The target is the YcgL domain-containing protein DKT75_21625 from Pseudomonadota.

Target sequence: MGNSVECHVYRSKFKKGMYIYLTKKDDFESIPEELRRRVGTLEFSFSFTLEESRKLMRYDTQEVIKQLQDSGFFLQMPPPETNFLDLNLHQSDGF

Starting minibinder sequence: SISEKTELEIKELFKNKPPEVREKVEKVIEAAKKGDKKETIKAMKILFKYYPINIDLLSDIIFN

Backbone model:
């Protein structure tokens, strides 16, 4: 299906709430060097297939798929302070 | 409430995690199947305390 992309999701240990998606597992070379410095140490979280029909609250799914296909990575920024789940990803409650 | 497809998608995401993480994921799934938003959020917070997850992505999978 030309409207889906395999994503390997990595968590930034330095910037809480920041994630990098890669189309190839562990292909950190596809990430621009300046961005690699900003995200710091990355920890693999999980993999999934992002389908065009998936609704994302903060992003246009088709734009995310296009960036992943074009560049091999996508940066998910930490959410703003307002959180509809009453969850604050800026807190250190990683357990 | 989530569909069977969504339930399977979530289980697949965590299939290679330790049993204690998978147990907490099952609590999230159980609450989400009931359509109980408050219980689902509570279960997700508990999972996050034991295993840092991409909460935005999991929320989108469950609620969108």
């Amino acid at each position: 299906m030309g409207n889906s992309v395999e994503c390997h999701v990595y968590r930034s240990k330095f910037k809480k709430g920041m994630y990098i998606y890669l189309t190839k597992k562990d292909d950190f070379e596809s990430i621009p060097e300046e961005l690699r410095r900003r995200v710091g140490t990355l920890e693999f979280s999980f993999s999934f297939t992002l389908e065009e029909s998936r609704k994302l609250m903060r992003y246009d799914t088709q734009e995310v798929i296009k960036q992943l296909q074009d560049s091999g990575f996508f940066l998910q920024m930490p959410p703003p302070e307002t959180n509809f789940l009453d969850l604050n990803l800026h807190q250190s409650d990683g357990f | 409430s989530i569909s069977e497809k969504t339930e399977l998608e979530i289980k697949e995401l965590f299939k290679n995690k330790p049993p204690e993480v998978r147990e907490k994921v099952e609590k999230v799934i159980e609450a989400a199947k009931k359509g109980d938003k408050k219980e689902t959020i509570k279960a997700m917070k508990i999972l996050f305390k034991y295993y840092p997850i991409n909460i935005d992505l999991l929320s989108d999978i469950i609620f969108n």

Every structure and effect on binding described here comes from computation, not experiment.

## Trial 1: I61L

I61L, in the binder's fourth helix, was predicted to diminish binding. Neither this variant nor the starting design could be placed reliably on the target, so contacts could not explain the difference. The starting design remained the current lead.

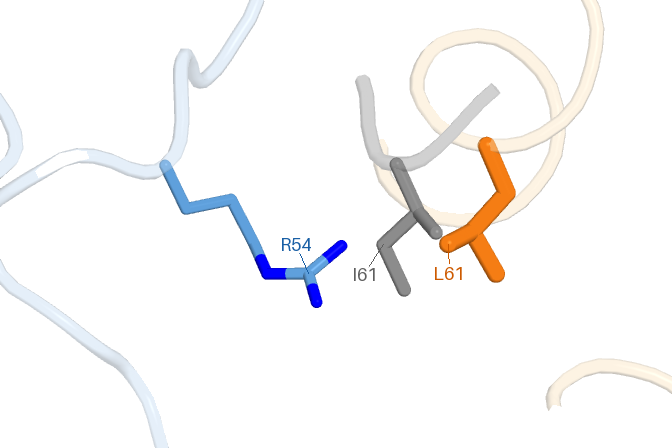
I61L beside target Arg54, with the old side chain in gray, the new one in orange and the target in blue. The close-ups each come from a single predicted structure, whose polar contacts are dashed; the text goes by what most predictions agree on, which may be fewer bonds.

## Trial 2: S59I/D60F

With S59I/D60F, predicted binding was weaker. Two polar residues in helix 4 became hydrophobic, but there was still no dependable binding mode to interpret, and both edits were dropped.

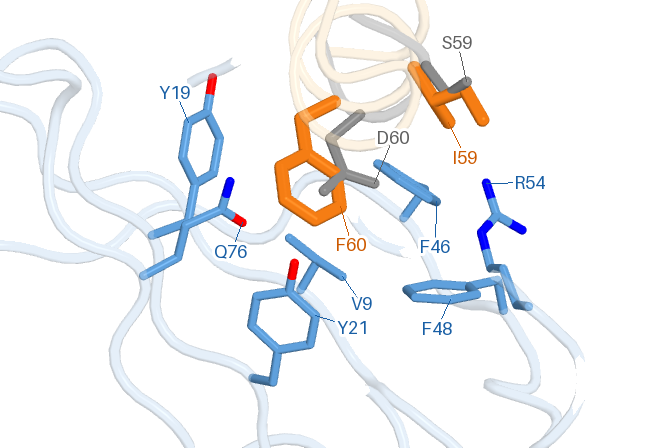
S59I/D60F with target residues including Tyr21, Phe46, Phe48 and Arg54.

## Trial 3: L13N

L13N, in helix 1, was predicted to boost binding greatly. A well-defined complex appeared, in which Asn13 rested against target Phe46 and Ser47 and hydrogen-bonded to the Ser47 backbone. An amide can pair with exposed backbone groups on a strand, as a leucine side chain cannot, and this probably helped fix the binder in place. The variant became the current lead.

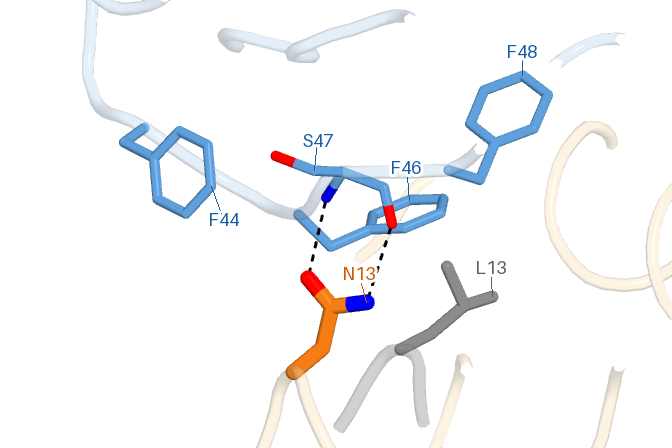
L13N with target Phe44, Phe46, Ser47 and Phe48.

## Trial 4: N54W

N54W, in the loop before helix 4, made predicted binding much weaker. Asn54 had lain against target Tyr19 and hydrogen-bonded to target Gln76, whereas the tryptophan variant had no clear placement. The bulky indole may have been unable to fit while preserving that bond. Asn54 stayed.

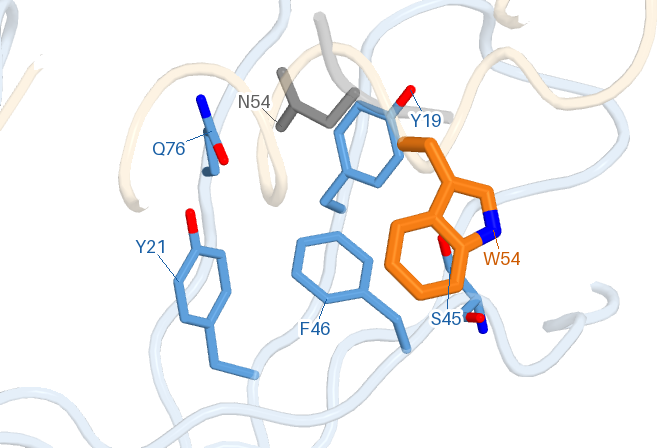
N54W with target Tyr19, Tyr21, Ser45, Phe46 and Gln76.

## Trial 5: N64H

N64H, at the binder's C-terminus, left predicted binding essentially unchanged. Like asparagine, histidine touched target Lys55 and hydrogen-bonded to its backbone, so the ring appeared to add nothing. The edit was not kept.

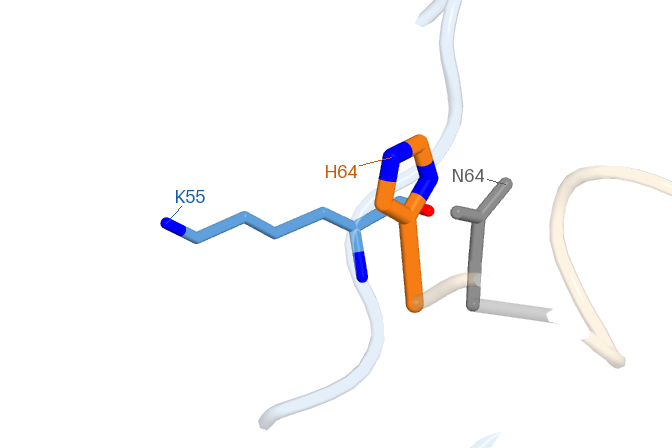
N64H beside target Lys55.

## Trial 6: I61L/N64Q

Predicted binding was stronger with I61L/N64Q, and both edits joined the current lead. Leu61 preserved isoleucine's contacts with target Phe46 and Phe48 and its backbone hydrogen bond to target Arg54, while adding packing against that arginine. Gln64 still touched target Lys55 but lost the hydrogen bond.

Elsewhere, binder Ile10 and Phe14 met target Phe46, and binder Asp56 formed a salt bridge with target Arg58, while binder Leu57 left target Val9, Tyr21 and Phe46. This repacking may explain the gain, but neither edit can take sole credit. I61L alone had been unfavorable in the starting design, so its effect may depend on the surrounding sequence.

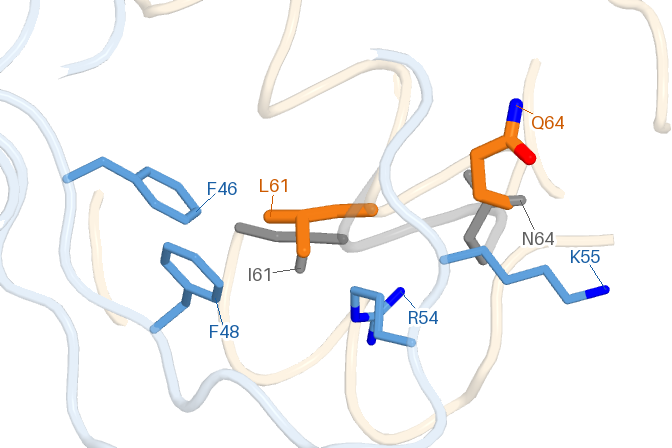
I61L/N64Q with target Phe46, Phe48, Arg54 and Lys55.

## Trial 7: Y51A/N54H

The loop edits Y51A/N54H were predicted to boost binding substantially and were carried forward. Tyr51 had touched target Ser45 and hydrogen-bonded to its backbone; Ala51 made no lasting contact. His54 retained asparagine's contacts with target Tyr19 and Gln76, and added hydrogen bonds from its own backbone to target Ser45 and to the backbone of target Phe95.

The binder also shifted. Its Glu9 gained a salt bridge with target Arg54 and its Phe48 reached target Arg11, although its Lys5 came near the like charge of Arg54. Binder Pro52 and Ile53 lost contact with target Arg11 and Phe46, respectively, and the Asp56 salt bridge disappeared. Histidine may suit this site as a polar ring smaller than tryptophan, but removing the tyrosine could equally have let the loop settle.

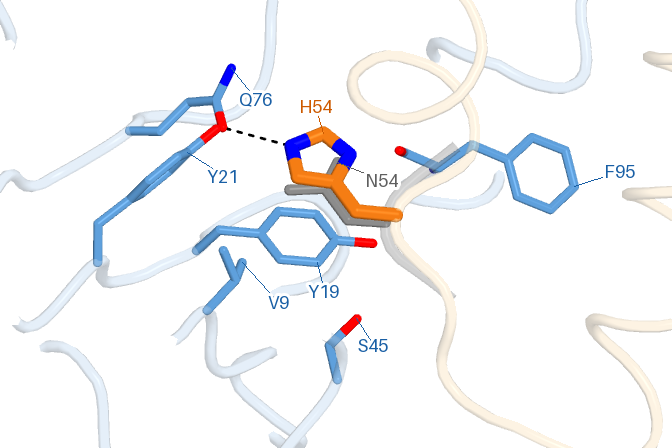
N54H with target residues including Tyr19, Ser45, Gln76 and Phe95.

## Trial 8: E9G/P52Q

E9G/P52Q sharply weakened predicted binding and was rejected. In the current lead, Glu9 lay against target Phe48, hydrogen-bonded to the target Thr49 backbone and paired with target Arg54. Pro52 touched target Glu43 and made a backbone hydrogen bond to target Ser45. The variant had no settled position, perhaps because glycine removed the side-chain contacts in helix 1, or because losing proline loosened the loop.

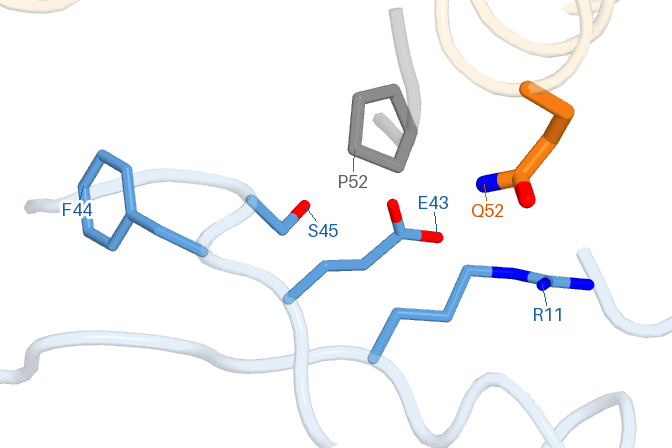
P52Q with target Arg11, Glu43, Phe44 and Ser45.

## Trial 9: K45E

K45E, in helix 3, was predicted to diminish binding severely. Lys45 had leaned on target Phe95, and with glutamate no reliable complex formed. The shorter, negative side chain may cover an aromatic ring less well, though that contact alone hardly explains so large a loss. Lys45 was retained.

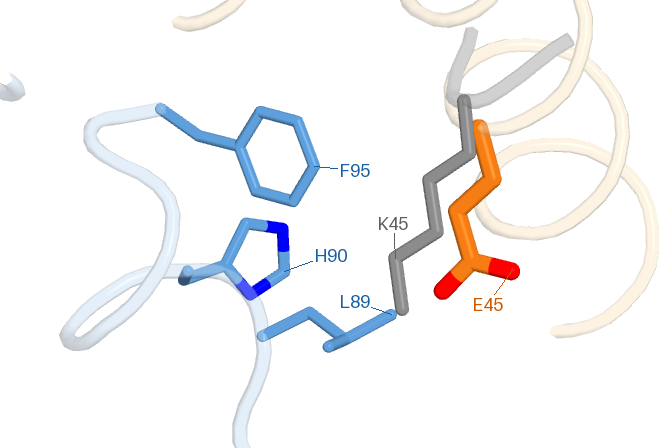
K45E with target Leu89, His90 and Phe95.

## Trial 10: E9M/L57A

Predicted binding fell steeply with E9M/L57A, so the current lead stood. The variant's placement was uncertain. Methionine could not reproduce Glu9's salt bridge to target Arg54, and alanine removed most of the side chain that Leu57 had set against target Tyr21 and Phe48. Either loss could have been responsible.

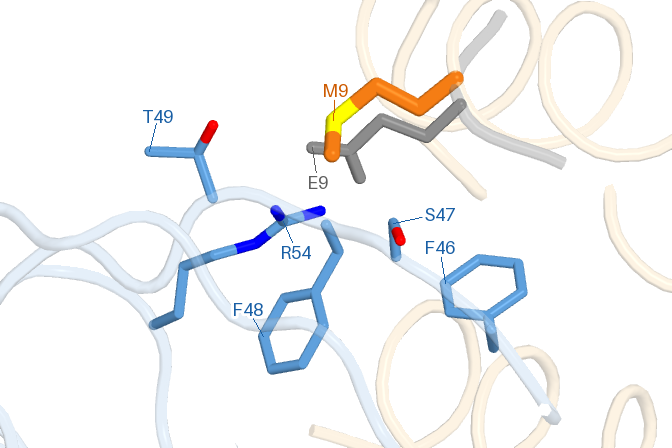
E9M with target residues including Phe48, Thr49 and Arg54.

## Trial 11: I41V/D56N

I41V/D56N gave far weaker predicted binding and was set aside. Ile41, in helix 3, had only grazed target His90, while Asp56, in helix 4, had packed against it. Both edits were conservative, yet no convincing complex remained. Losing the negative charge may have mattered, but the contacts offered no clear explanation.

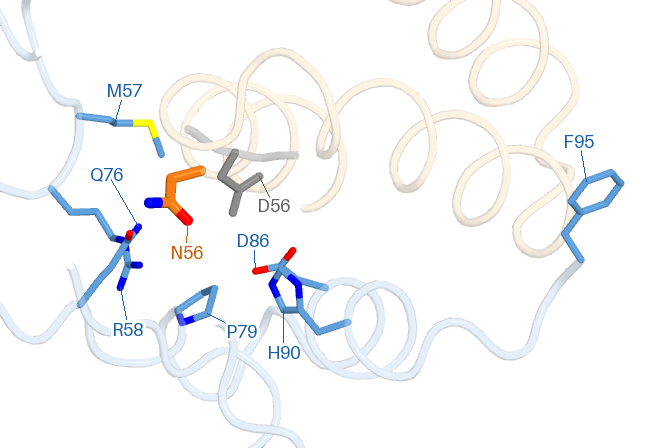
D56N with target residues including Met57, Arg58, His90 and Phe95.

## Trial 12: T6E/D56H

T6E/D56H was predicted to diminish binding greatly and was not adopted. Thr6, in helix 1, had hydrogen-bonded to target Arg54, and Asp56 had met target His90; the new residues could not be located with confidence. A second loss involving Asp56 suggested that it matters, although neither trial changed it alone.

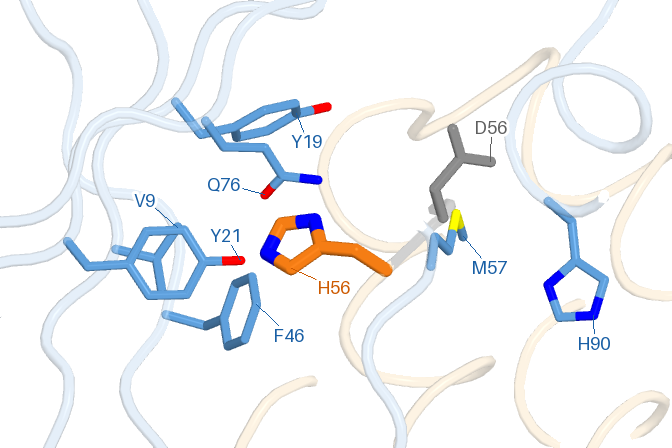
D56H with target residues including Met57, Gln76 and His90.

## Trial 13: K5R/L58F

With K5R/L58F, predicted binding was much weaker, and the current lead was unchanged. Lys5 had touched target Glu51 and Arg54, forming a salt bridge with the former, while Leu58 had rested on target Phe46. The variant lacked a defined binding mode despite preserving charge and hydrophobicity, so one or both larger side chains may have fitted poorly.

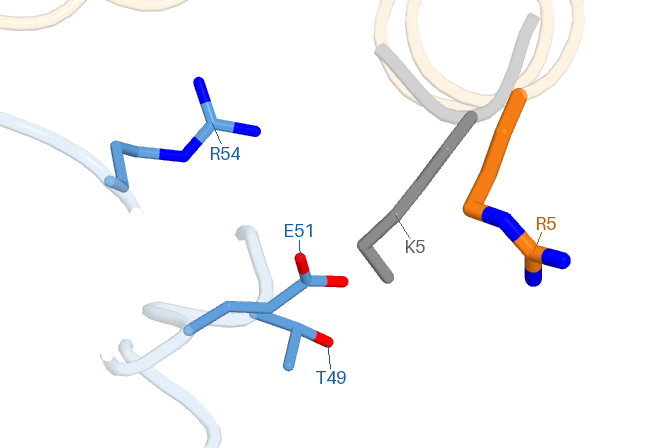
K5R with target Thr49, Glu51 and Arg54.

## Trial 14: K5Y/P52K

K5Y/P52K caused a large drop in predicted binding and was discarded. Tyrosine removed the charge that paired with target Glu51, and lysine replaced the rigid proline beside target Glu43 and Ser45. No trustworthy complex emerged, suggesting that any attraction between Lys52 and that Glu43 was insufficient to compensate.

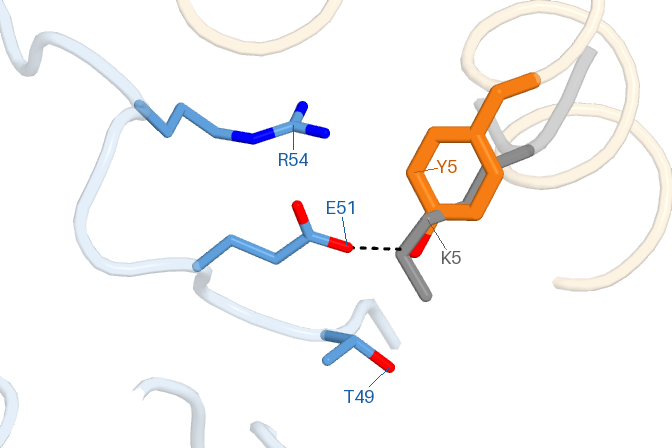
K5Y with target Thr49, Glu51 and Arg54.

## Trial 15: K45F/D60N

Predicted binding was far weaker with K45F/D60N, and neither edit was kept. Lys45 had contacted target Phe95, while Asp60 had packed against target Leu56 and Met57 and hydrogen-bonded to the Met57 backbone. The variant's contacts were unresolved. Neutral asparagine may accept that bond less well, or phenylalanine may not fit where flexible lysine did.

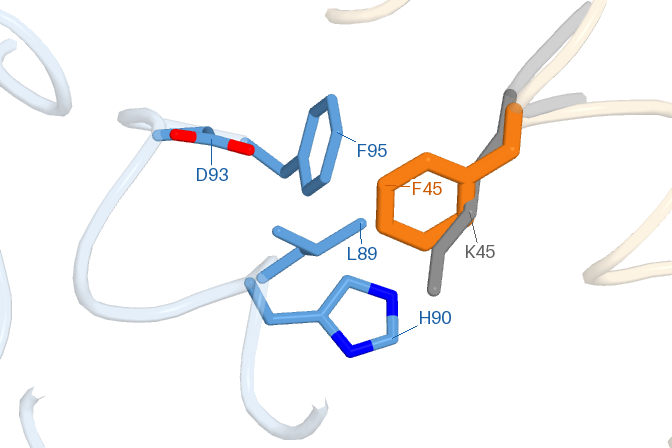
K45F with target Leu89, His90, Asp93 and Phe95.

## Trial 16: H54Q/Q64H

H54Q/Q64H was predicted to diminish binding sharply and was dropped. The variant had no reliable placement. His54 had linked target Tyr19, Ser45, Gln76 and Phe95, whereas Gln64 only brushed target Ser53 and Lys55. Since histidine at position 64 had been tolerated in an earlier design, H54Q was the likelier cause, though it was not tested alone.

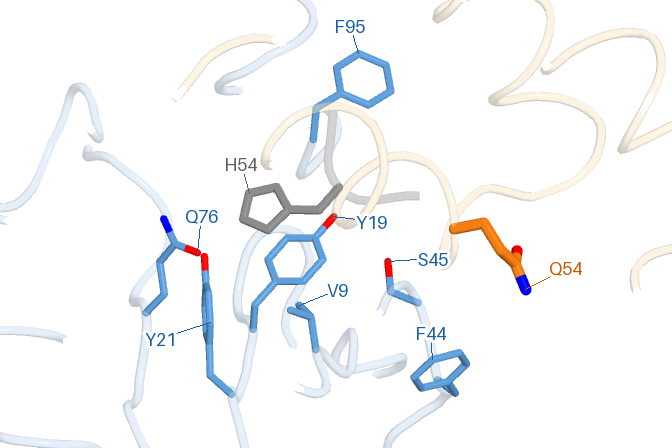
H54Q with target residues including Tyr19, Ser45, Gln76 and Phe95.

## What the predictions favor

The best design overall carried L13N/Y51A/N54H/I61L/N64Q, with a confidently modelled interface and much stronger predicted binding than the start.

Final sequence: SISEKTELEIKENFKNKPPEVREKVEKVIEAAKKGDKKETIKAMKILFKYAPIHIDLLSDLIFQ

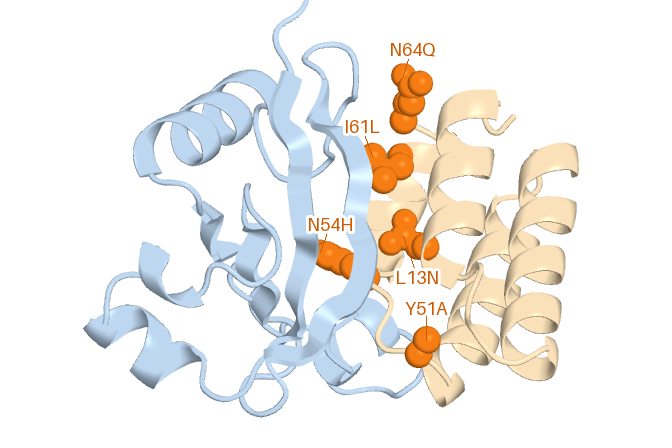
The final complex, with the target in pale blue, the binder in pale orange and side chains that differ from the start as orange spheres.

The predictions favor a binder that hydrogen-bonds along the target strand containing Ser45, Ser47 and Thr49. The clearest evidence was for a small amide, asparagine, at binder position 13. A compact polar ring at position 54, together with alanine at 51, was also favored. Aliphatic side chains at binder positions 10, 57, 58 and 61 covered the aromatic patch of target Tyr21, Phe46 and Phe48. Around them, binder Lys5 and Glu9 complemented target Glu51 and Arg54, and binder Lys45 met target Phe95.

Single edits argue against leucine at binder position 13, tryptophan at 54 and glutamate at 45. Paired edits suggest, less firmly, keeping Glu9, Pro52, Asp56 and Asp60, and avoiding changes in side-chain size at positions 5, 57 and 58, even when the chemistry looks similar.